The target, an NlpC/P60 domain-containing protein from Mycobacterium branderi: MAAHAALSRQGAPYVWGAKGPNRFDCSGLTEWAWRQAGVQLGPDTYTQFRQGIPVPPGQIRAGDLIFPKYSFDGRGPGHVQLAISPTEVVHAPQSGDVVRVAPMPSSYVALRPVPLR

The starting binder, an antibody Fv: VH: EVQLVESGGGVVQPGGSLRLSCAASGFDLGGYLISWIRQAPGKGLEWVSGIIGPGDITYYRDSVKGRFTISRDNSRKTLYLQMNSLRAEDTAVYYCARDDWGSDPQEESDYWGQGTTVTVSS VL: DIVMTQTPLSLPVTPGEPASISCRSNQDLSDDGGEDGLEWYLQKPGQSPRLLIYKATNRASGVPDRFSGSGAGTDFTLRISRVEAEDVGVYYCMQNLDFKDTFGQGTKVDIK

In silico complex, binder last:
């Protein structure tokens, strides 16, 4: 399960461009976690924002991709997180930080990855 | 070189329908929040509807929900607003605009069309 | 729903003097990234609106430095340090904290 895989990486340093298993950026963590569940995600947040079906806020479950509203930069979301429950996410936040749990953002778009191939 | 050009406005009677189009060029329409914003004669700006993301996640102001439908065709780079059950209070200039959520400060400007006029009168 | 209230609604100005416009929200506009979901627009006569300020304090590309935004939370201010004749028009604040946007009523700035 992707959420359990991501949680196992808490404390791993944020490194831009990193895709695990010991260092991650935001989209690298989600990509790595979902690969443990047999699903290949795209390499960045913008590509991942095109992968999956929309999930309403009342239907969030572990593994859903969370794209916070504050991170949108004209091309789409600049950040991605992984839901662990309806109220919490795990993510690699930024340089100088580590993979950690955080509250679900107050405004976001959520997508559920669909197995492909 | 980003452009948004609205069309499809006109004069209709109450209860009538119109479909507005917004032709986009110079950017990937599917990657942005795009909105319809209107301005009644002599009045201020009013957000109407927005669309974002794959699978077309849509949002509406309450006064148009159920009557208006926003959609897009990313391959034709066109945004639409289907307006049904039109009322006199829907009379306005309708703009399409790319919503700015902290856009790159190096961009030339925000992107609004020039507007298309909808008049609902008997 | 988030309501944006601008004051004043009409602001006669003399060129060369400062001007300020207030925008108040009925809800906190702080976003989860540590900024505010608040923008300022200018609509000059006969034109489409143009973005001036985003995230409450950042000038958009091509906007002169006489324009500045300040405030946080529920209270925001647009300041023009020295008004020029070309600054005439209607100024709007707009919240985009969530995916449903809301504009203030507008402040008409005119030369005395």
């Amino acid at each position: 399960m992707a959420a359990h895989a991501a949680l196992s990486r808490q404390g791993a340093p944020y490194v831009w461009g990193a895709k695990g298993p010991n260092r991650f950026d935001c989209s690298g963590l989600t990509e790595w976690a979902w690969r443990q569940a047999g699903v290949q995600l795209g390499p960045d947040t913008y590509t991942q924002f095109r992968q999956g079906i929309p999930v309403p806020p009342g239907q969030i479950r572990a593994g859903d991709l969370i794209f916070p509203k504050y991170s949108f930069d004209g091309r789409g979301p600049g950040h991605v997180q992984l839901a662990i429950s309806p109220t919490e996410v795990v993510h690699a936040p930024q340089s100088g930080d580590v993979v950690r749990v955080a509250p679900m953002p107050s405004s976001y778009v959520a997508l559920r990855p669909v197995p492909l191939r | 070189e980003v452009q948004l050009v609205e069309s499809g406005g006109g004069v209709v009677q109450p209860g009538g329908s119109l479909r507005l189009s917004c032709a986009a060029s110079g950017f990937d329409l599917g990657g942005y929040l795009i909105s319809w914003i209107r301005q009644a004669p002599g009045k201020g700006l009013e957000w109407v509807s927005g669309i974002i993301g794959p699978g077309d996640i849509t949002y509406y102001r309450d006064s148009v929900k159920g009557r208006f439908t926003i959609s897009r065709d990313n391959s034709r780079k066109t945004l639409y607003l289907q307006m049904n059950s039109l009322r006199a209070e829907d009379t306005a200039v309708y703009y399409c605009a790319r919503d700015d959520w902290g856009s790159d400060p190096q961009e030339e400007s925000d992107y609004w069309g020039q507007g298309t006029t909808v008049t609902v009168s008997s | 729903d988030i309501v944006m209230t601008q004051t004043p609604l009409s602001l006669p100005v003399t060129p060369g003097e400062p001007a300020s416009i207030s925008c108040r929200s009925n809800q906190d506009l702080s976003d989860d990234g540590g900024e505010d979901g608040l923008e300022w627009y200018l609509q000059k006569p006969g034109q489409s609106p143009r973005l001036l300020i985003y995230k409450a304090t950042n000038r958009a590309s091509g906007v002169p430095d006489r324009f500045s935004g300040s405030g946080a939370g529920t209270d925001f201010t647009l300041r023009i340090s020295r008004v020029e004749a070309e600054d005439v028009g209607v100024y709007y604040c707009m919240q985009n904290l969530d995916f449903k946007d809301t504009f203030g009523q507008g402040t008409k700035v005119d030369i005395k």

All structures and binding effects here came from a structure prediction model, not from laboratory tests. Numbering runs sequentially along each chain. Binder residues are marked heavy or light, and unmarked ones belong to the target.

The site spanned three stretches: F49 to P54, K69 to G76, and P105 to L111. At the start, the heavy chain covered F49, R50 and the loop from F72 to G76, while the light chain lay against K69, Y70 and P105 to V109.

## Mutant 1

The first mutant combined heavy D28Q, heavy G31Y, heavy W101Y and light G33R. Heavy D28 had formed a salt bridge with R50, and heavy G31 a backbone hydrogen bond with G76. Heavy W101 had rested on K69 and F72, and light G33 had grazed Y70.

Following these mutations, predicted binding was reduced. Heavy Y31 reached R50 and light R33 met Y70, but heavy Q28 and heavy Y101 found no lasting partners. Losing the salt bridge and the tryptophan's broad surface probably outweighed the gains.

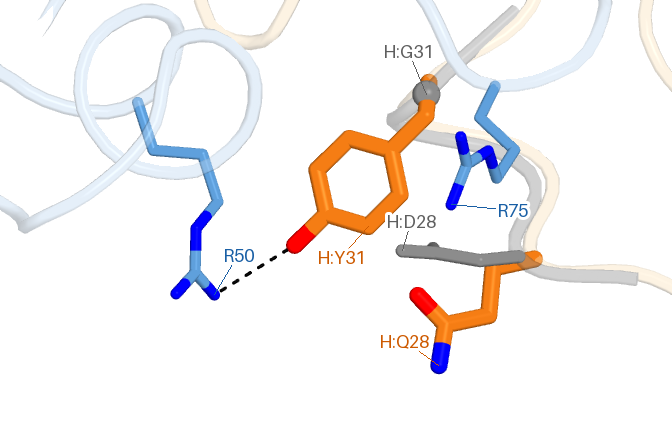
Heavy G31Y and heavy D28Q near R50 and R75, with old side chains gray, new ones orange and target residues blue. In every panel, a dashed line is a polar contact in that particular model; the text counts only contacts that most of the models share.

## Mutant 2

Heavy G31Y returned alongside light F99N, which replaced a ring lying against K69, Y108 and V109. The pair was expected to weaken binding greatly, so the starting design remained the current lead. The model could not place the antibody reliably. A small, polar asparagine may have been a poor substitute for the ring.

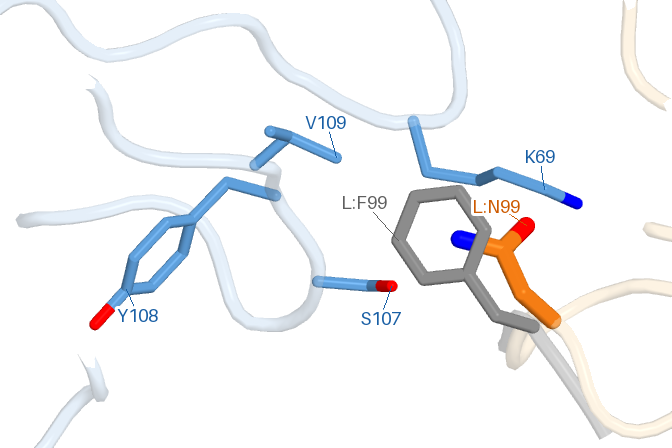
Light F99N, overlaid on the earlier pose, beside K69, S107, Y108 and V109.

## Mutant 3

Light F99W enlarged that same ring, and heavy G55Q added a side chain where there had been no stable contact. The target was predicted to be bound better than by the current lead, and both mutations were kept.

Light W99 retained the phenylalanine's partners, added F72, and hydrogen-bonded to S107 and the Y108 backbone. Heavy Q55 bonded to the F49 backbone and leaned on target P54 and L111. Either could have helped, since each offered more surface and a hydrogen-bond donor.

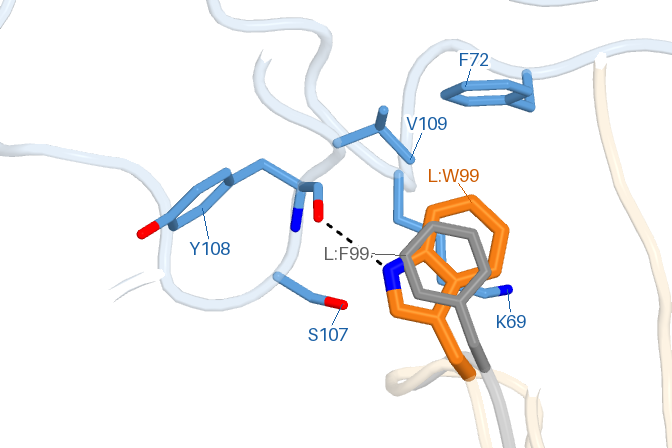
Light F99W among K69, F72, S107, Y108 and V109.

## Mutant 4

Light W99D replaced the newly installed tryptophan, and heavy S103D changed a serine that brushed R75. With these, the binder likely ranked far below the current lead. No dependable complex emerged. Acids near K69 and R75 might look attractive, but charge probably could not make up for the lost aromatic surface.

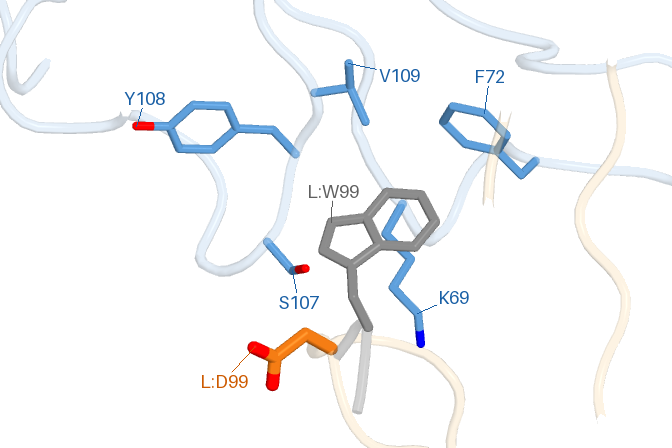
Light W99D with K69, F72, Y108 and V109.

## Mutant 5

Heavy Q55D altered the glutamine bonded to the F49 backbone, and heavy I57Y an isoleucine resting on target P54 and V109. In this mutant, the modelled bond with the target was far weaker than in the current lead. Its placement was uncertain. Aspartate's lack of a side-chain donor and tyrosine's bulk were both plausible causes.

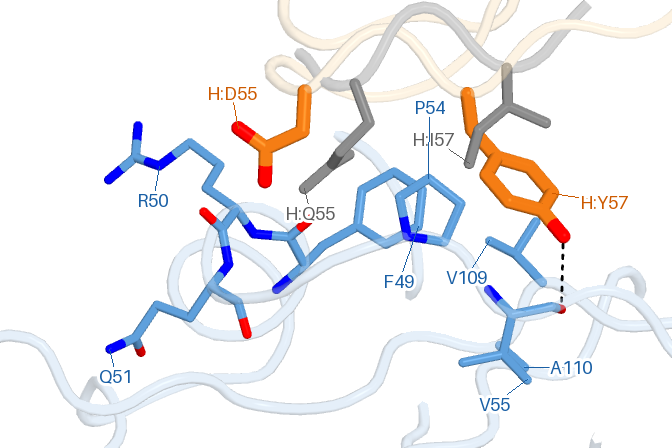
Heavy Q55D and heavy I57Y near target F49, R50, P54 and V109.

## Mutant 6

Next came light D32L and light K55Q. The aspartate had touched Y70 and P105 and hydrogen-bonded to S106, while the lysine had bonded to the Y70 backbone. Following the pair, computed binding was sharply reduced. The model settled on no clear arrangement, so lost polar contacts were only a possible explanation.

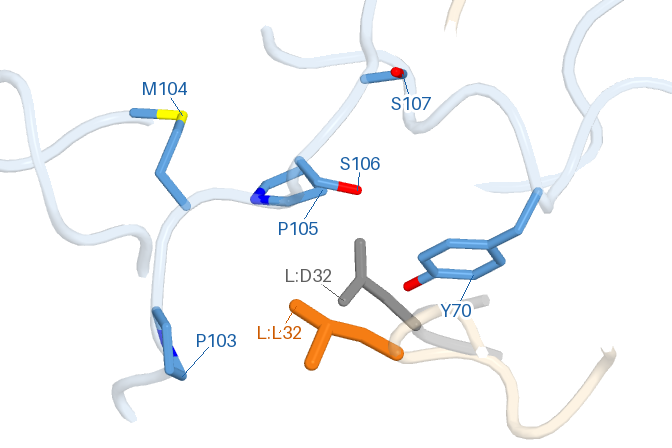
Light D32L beside Y70, P105 and S106.

## Mutant 7

This mutant carried heavy I52L, heavy P105D, light L97F and light D101Y. In the current lead, light L97 skimmed K69 and S107, and the other three had no consistent contact. The set was expected to improve binding, and all four were carried forward.

Heavy L52 nestled against F49 and F72. Light F97 lay on S106 and bonded to S107 through its backbone. Light Y101 just reached K69, and heavy D105 stayed unengaged. Better nonpolar packing probably helped, though no single mutation could be credited.

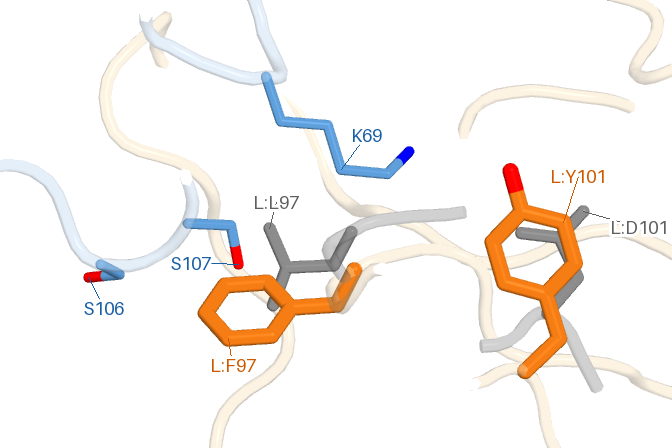
Light L97F and light D101Y near K69, S106 and S107.

## Mutant 8

Heavy L52I reverted the leucine on F49 and F72, while heavy G53N replaced a glycine at the edge of F49. The target was predicted to be bound less well than by the current lead. Heavy I52 kept F49 but lost F72, and heavy N53 added no real contact. Leucine's shape may have fitted better, or the loop may have missed glycine's flexibility.

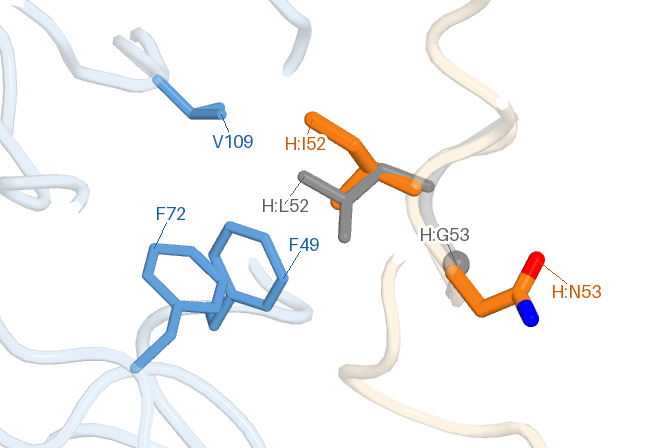
Heavy L52I and heavy G53N with F49, F72 and V109.

## Mutant 9

Heavy Q55D was now paired with light F97Q. The glutamine had bonded to the backbone of F49, R50 and G52, and the phenylalanine had covered S106. With both changed, the binder likely ranked far below the current lead.

Light Q97 hydrogen-bonded to S106, but heavy D55 merely rested on target P54. Backbone carbonyls need a donor, which aspartate's side chain lacks, and that may explain why both mutants carrying it fared badly.

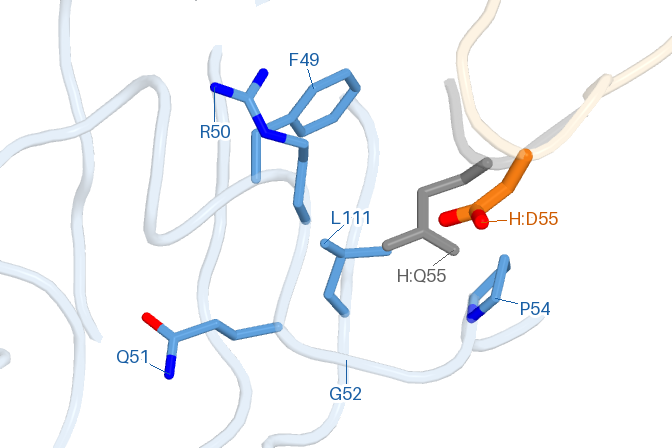
Heavy Q55D beside target F49, R50, G52, P54 and L111.

## Mutant 10

Light N96F and light Y101W enlarged two neighbors of K69. The asparagine had held it by a backbone hydrogen bond, and the tyrosine had touched it faintly. Here the predicted association was much weaker than in the current lead. No trustworthy structure resulted, leaving crowding around K69 as a guess.

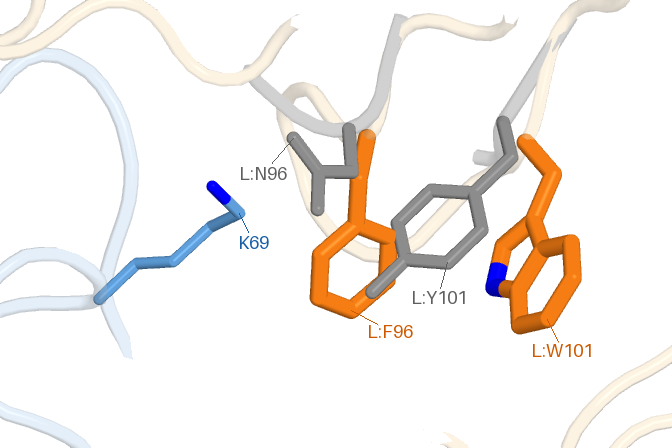
Light N96F and light Y101W around K69.

## Mutant 11

Heavy G31D and heavy Y32H changed residues that grazed the G74 loop and lay on G74, respectively. Heavy Q55G and light F97L restored the starting residues opposite F49 and S106. Following these four, modelled binding was greatly reduced.

Heavy D31 gained a salt bridge with R50, and heavy H32 held G74. However, heavy G55 and light L97 made only glancing contacts, and those losses likely dominated.

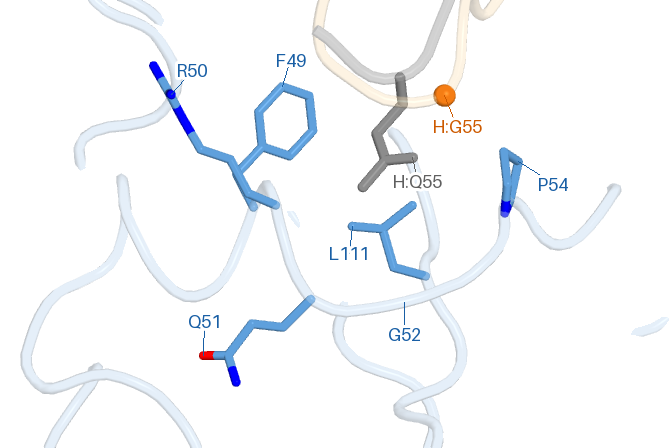
Heavy Q55G near target F49, R50, G52, P54 and L111.

## Mutant 12

Heavy Q55H swapped the glutamine that held the backbone around F49 and touched L111. Light D32E lengthened an acid that met Y70 and the S106 backbone. The pair was expected to improve binding, and this became the current lead.

Heavy H55 kept the F49 backbone bond and spread its ring over target F49, R50, P54 and L111. Light E32 added P105 and the S106 side chain, and heavy D28 regained its salt bridge with R50. A ring that can still donate a hydrogen bond and an acid with longer reach may both have contributed.

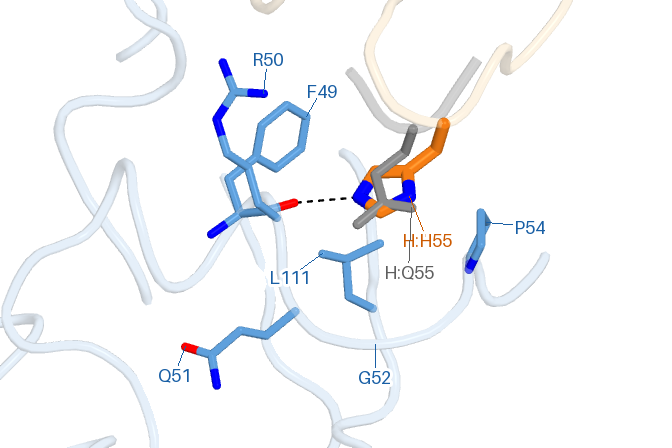
Heavy Q55H among target F49, R50, G52, P54 and L111.

## Mutant 13

Heavy G31D replaced a glycine that skimmed F72, R75 and G76, and light N96Y changed the residue whose backbone held K69. The target was predicted to be bound worse than by the current lead. Light Y96 preserved the backbone bond. Heavy D31 paired with R50 while heavy D28 let go, suggesting that the salt bridge had simply moved. The contacts did not clearly explain the decline.

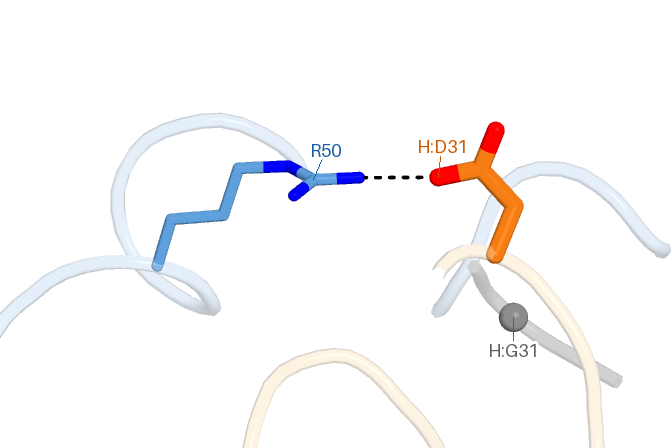
Heavy G31D beside R50, with the old binder overlaid on the new pose.

## Mutant 14

The mutations were heavy G30R, heavy P54L, heavy Y59F and light F97W. In that order, the old residues had brushed G74, rested on F49, grazed V109, and engaged S106 and S107. With this set, the binder likely ranked below the current lead.

Heavy R30 sat close to R50, and the heavy D28 salt bridge vanished, so charge repulsion was a plausible cause. Heavy L54 gained contact with R50, but light W97 lacked the backbone bond to S107.

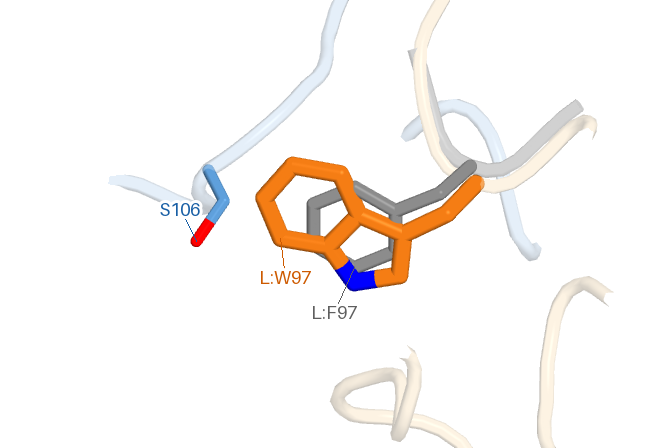
Light F97W next to S106.

## Mutant 15

Heavy G31S and heavy Y59A altered marginal contacts with the F72 loop and V109. Light D31S and light D98A removed acids that touched Y70 and hydrogen-bonded to S107, respectively. In this mutant, computed binding was far weaker than in the current lead. The antibody had no well-defined position, perhaps because those light-chain contacts had helped orient it.

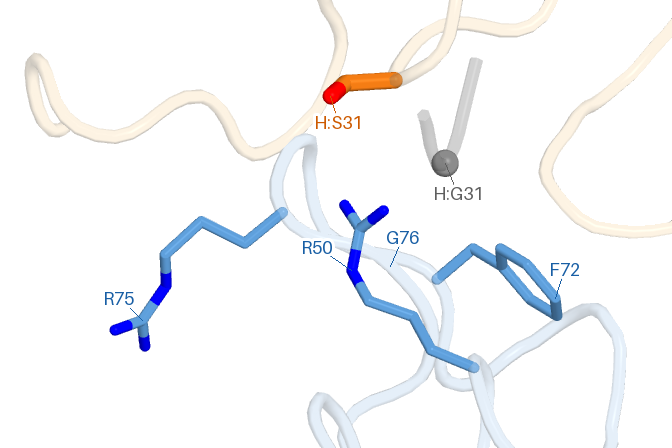
Heavy G31S, overlaid on the earlier pose, near R50, F72, R75 and G76.

## Mutant 16

Heavy Y32M and heavy G53Y replaced residues that held G74 and brushed F49. Light E32L removed the acid on Y70, P105 and S106, and light Y101H changed a ring lying on K69. Together they were expected to leave binding about as it was, and none was kept.

Heavy M32, heavy Y53 and light H101 made only faint contacts. Light L32 settled on P103 and P105, while light D31 took up a bond to the S106 backbone, possibly compensating. Leucine at light 32 was thus tolerated here, so its presence need not explain the drop in mutant 6.

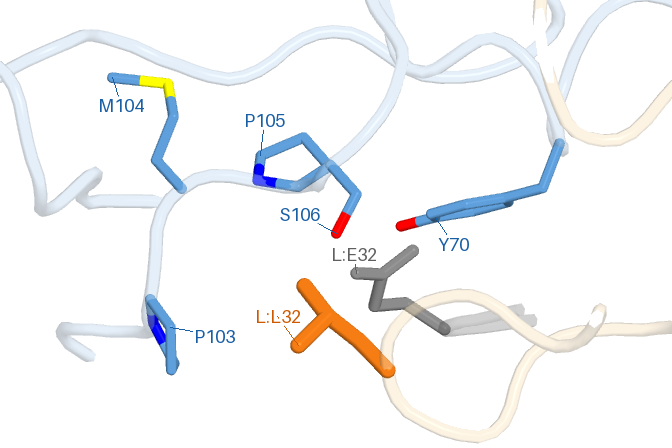
Light E32L near Y70, P103, P105 and S106.

## The final design

Mutant 12 was the best overall: VH: EVQLVESGGGVVQPGGSLRLSCAASGFDLGGYLISWIRQAPGKGLEWVSGILGPHDITYYRDSVKGRFTISRDNSRKTLYLQMNSLRAEDTAVYYCARDDWGSDDQEESDYWGQGTTVTVSS VL: DIVMTQTPLSLPVTPGEPASISCRSNQDLSDEGGEDGLEWYLQKPGQSPRLLIYKATNRASGVPDRFSGSGAGTDFTLRISRVEAEDVGVYYCMQNFDWKYTFGQGTKVDIK

It carried heavy I52L, heavy G55H, heavy P105D, light D32E, light L97F, light F99W and light D101Y. It was predicted to bind far better than the start, with a confidently modelled interface.

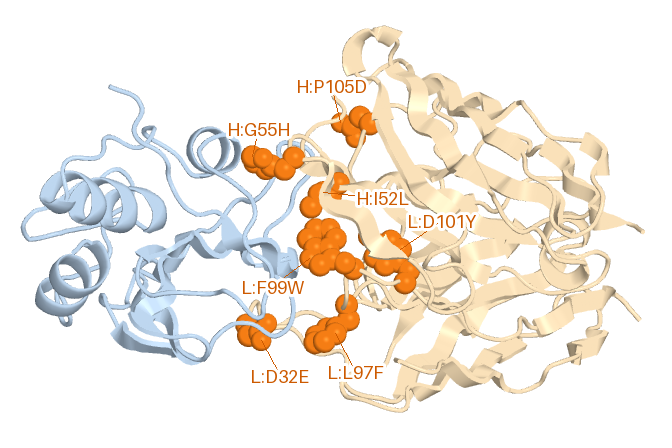
The final complex, with the target pale blue, the binder pale orange and side chains that differ from the start as orange spheres.

## What this target wants

Mutations always came in groups, so preferences at single positions are inferences. The predictions most clearly favored side chains that pack while donating a hydrogen bond to the target's backbone: tryptophan at light 99, facing K69, F72, Y108 and V109, and histidine or glutamine at heavy 55, beside F49 and L111.

Around these, they favored leucine at heavy 52 and tryptophan at heavy 101 against F72, phenylalanine at light 97 on S106, and an acid at heavy 28 for R50. The best design also used light E32 and light D98 to hydrogen-bond with S106 and S107, though light 32 appeared adaptable.

The predictions disfavored mutants with small polar residues at light 99, aspartate or glycine at heavy 55, aromatic rings at light 96, or a positive charge near R50. Every mutant that replaced heavy G31 also ranked lower, even when the new residue formed a salt bridge.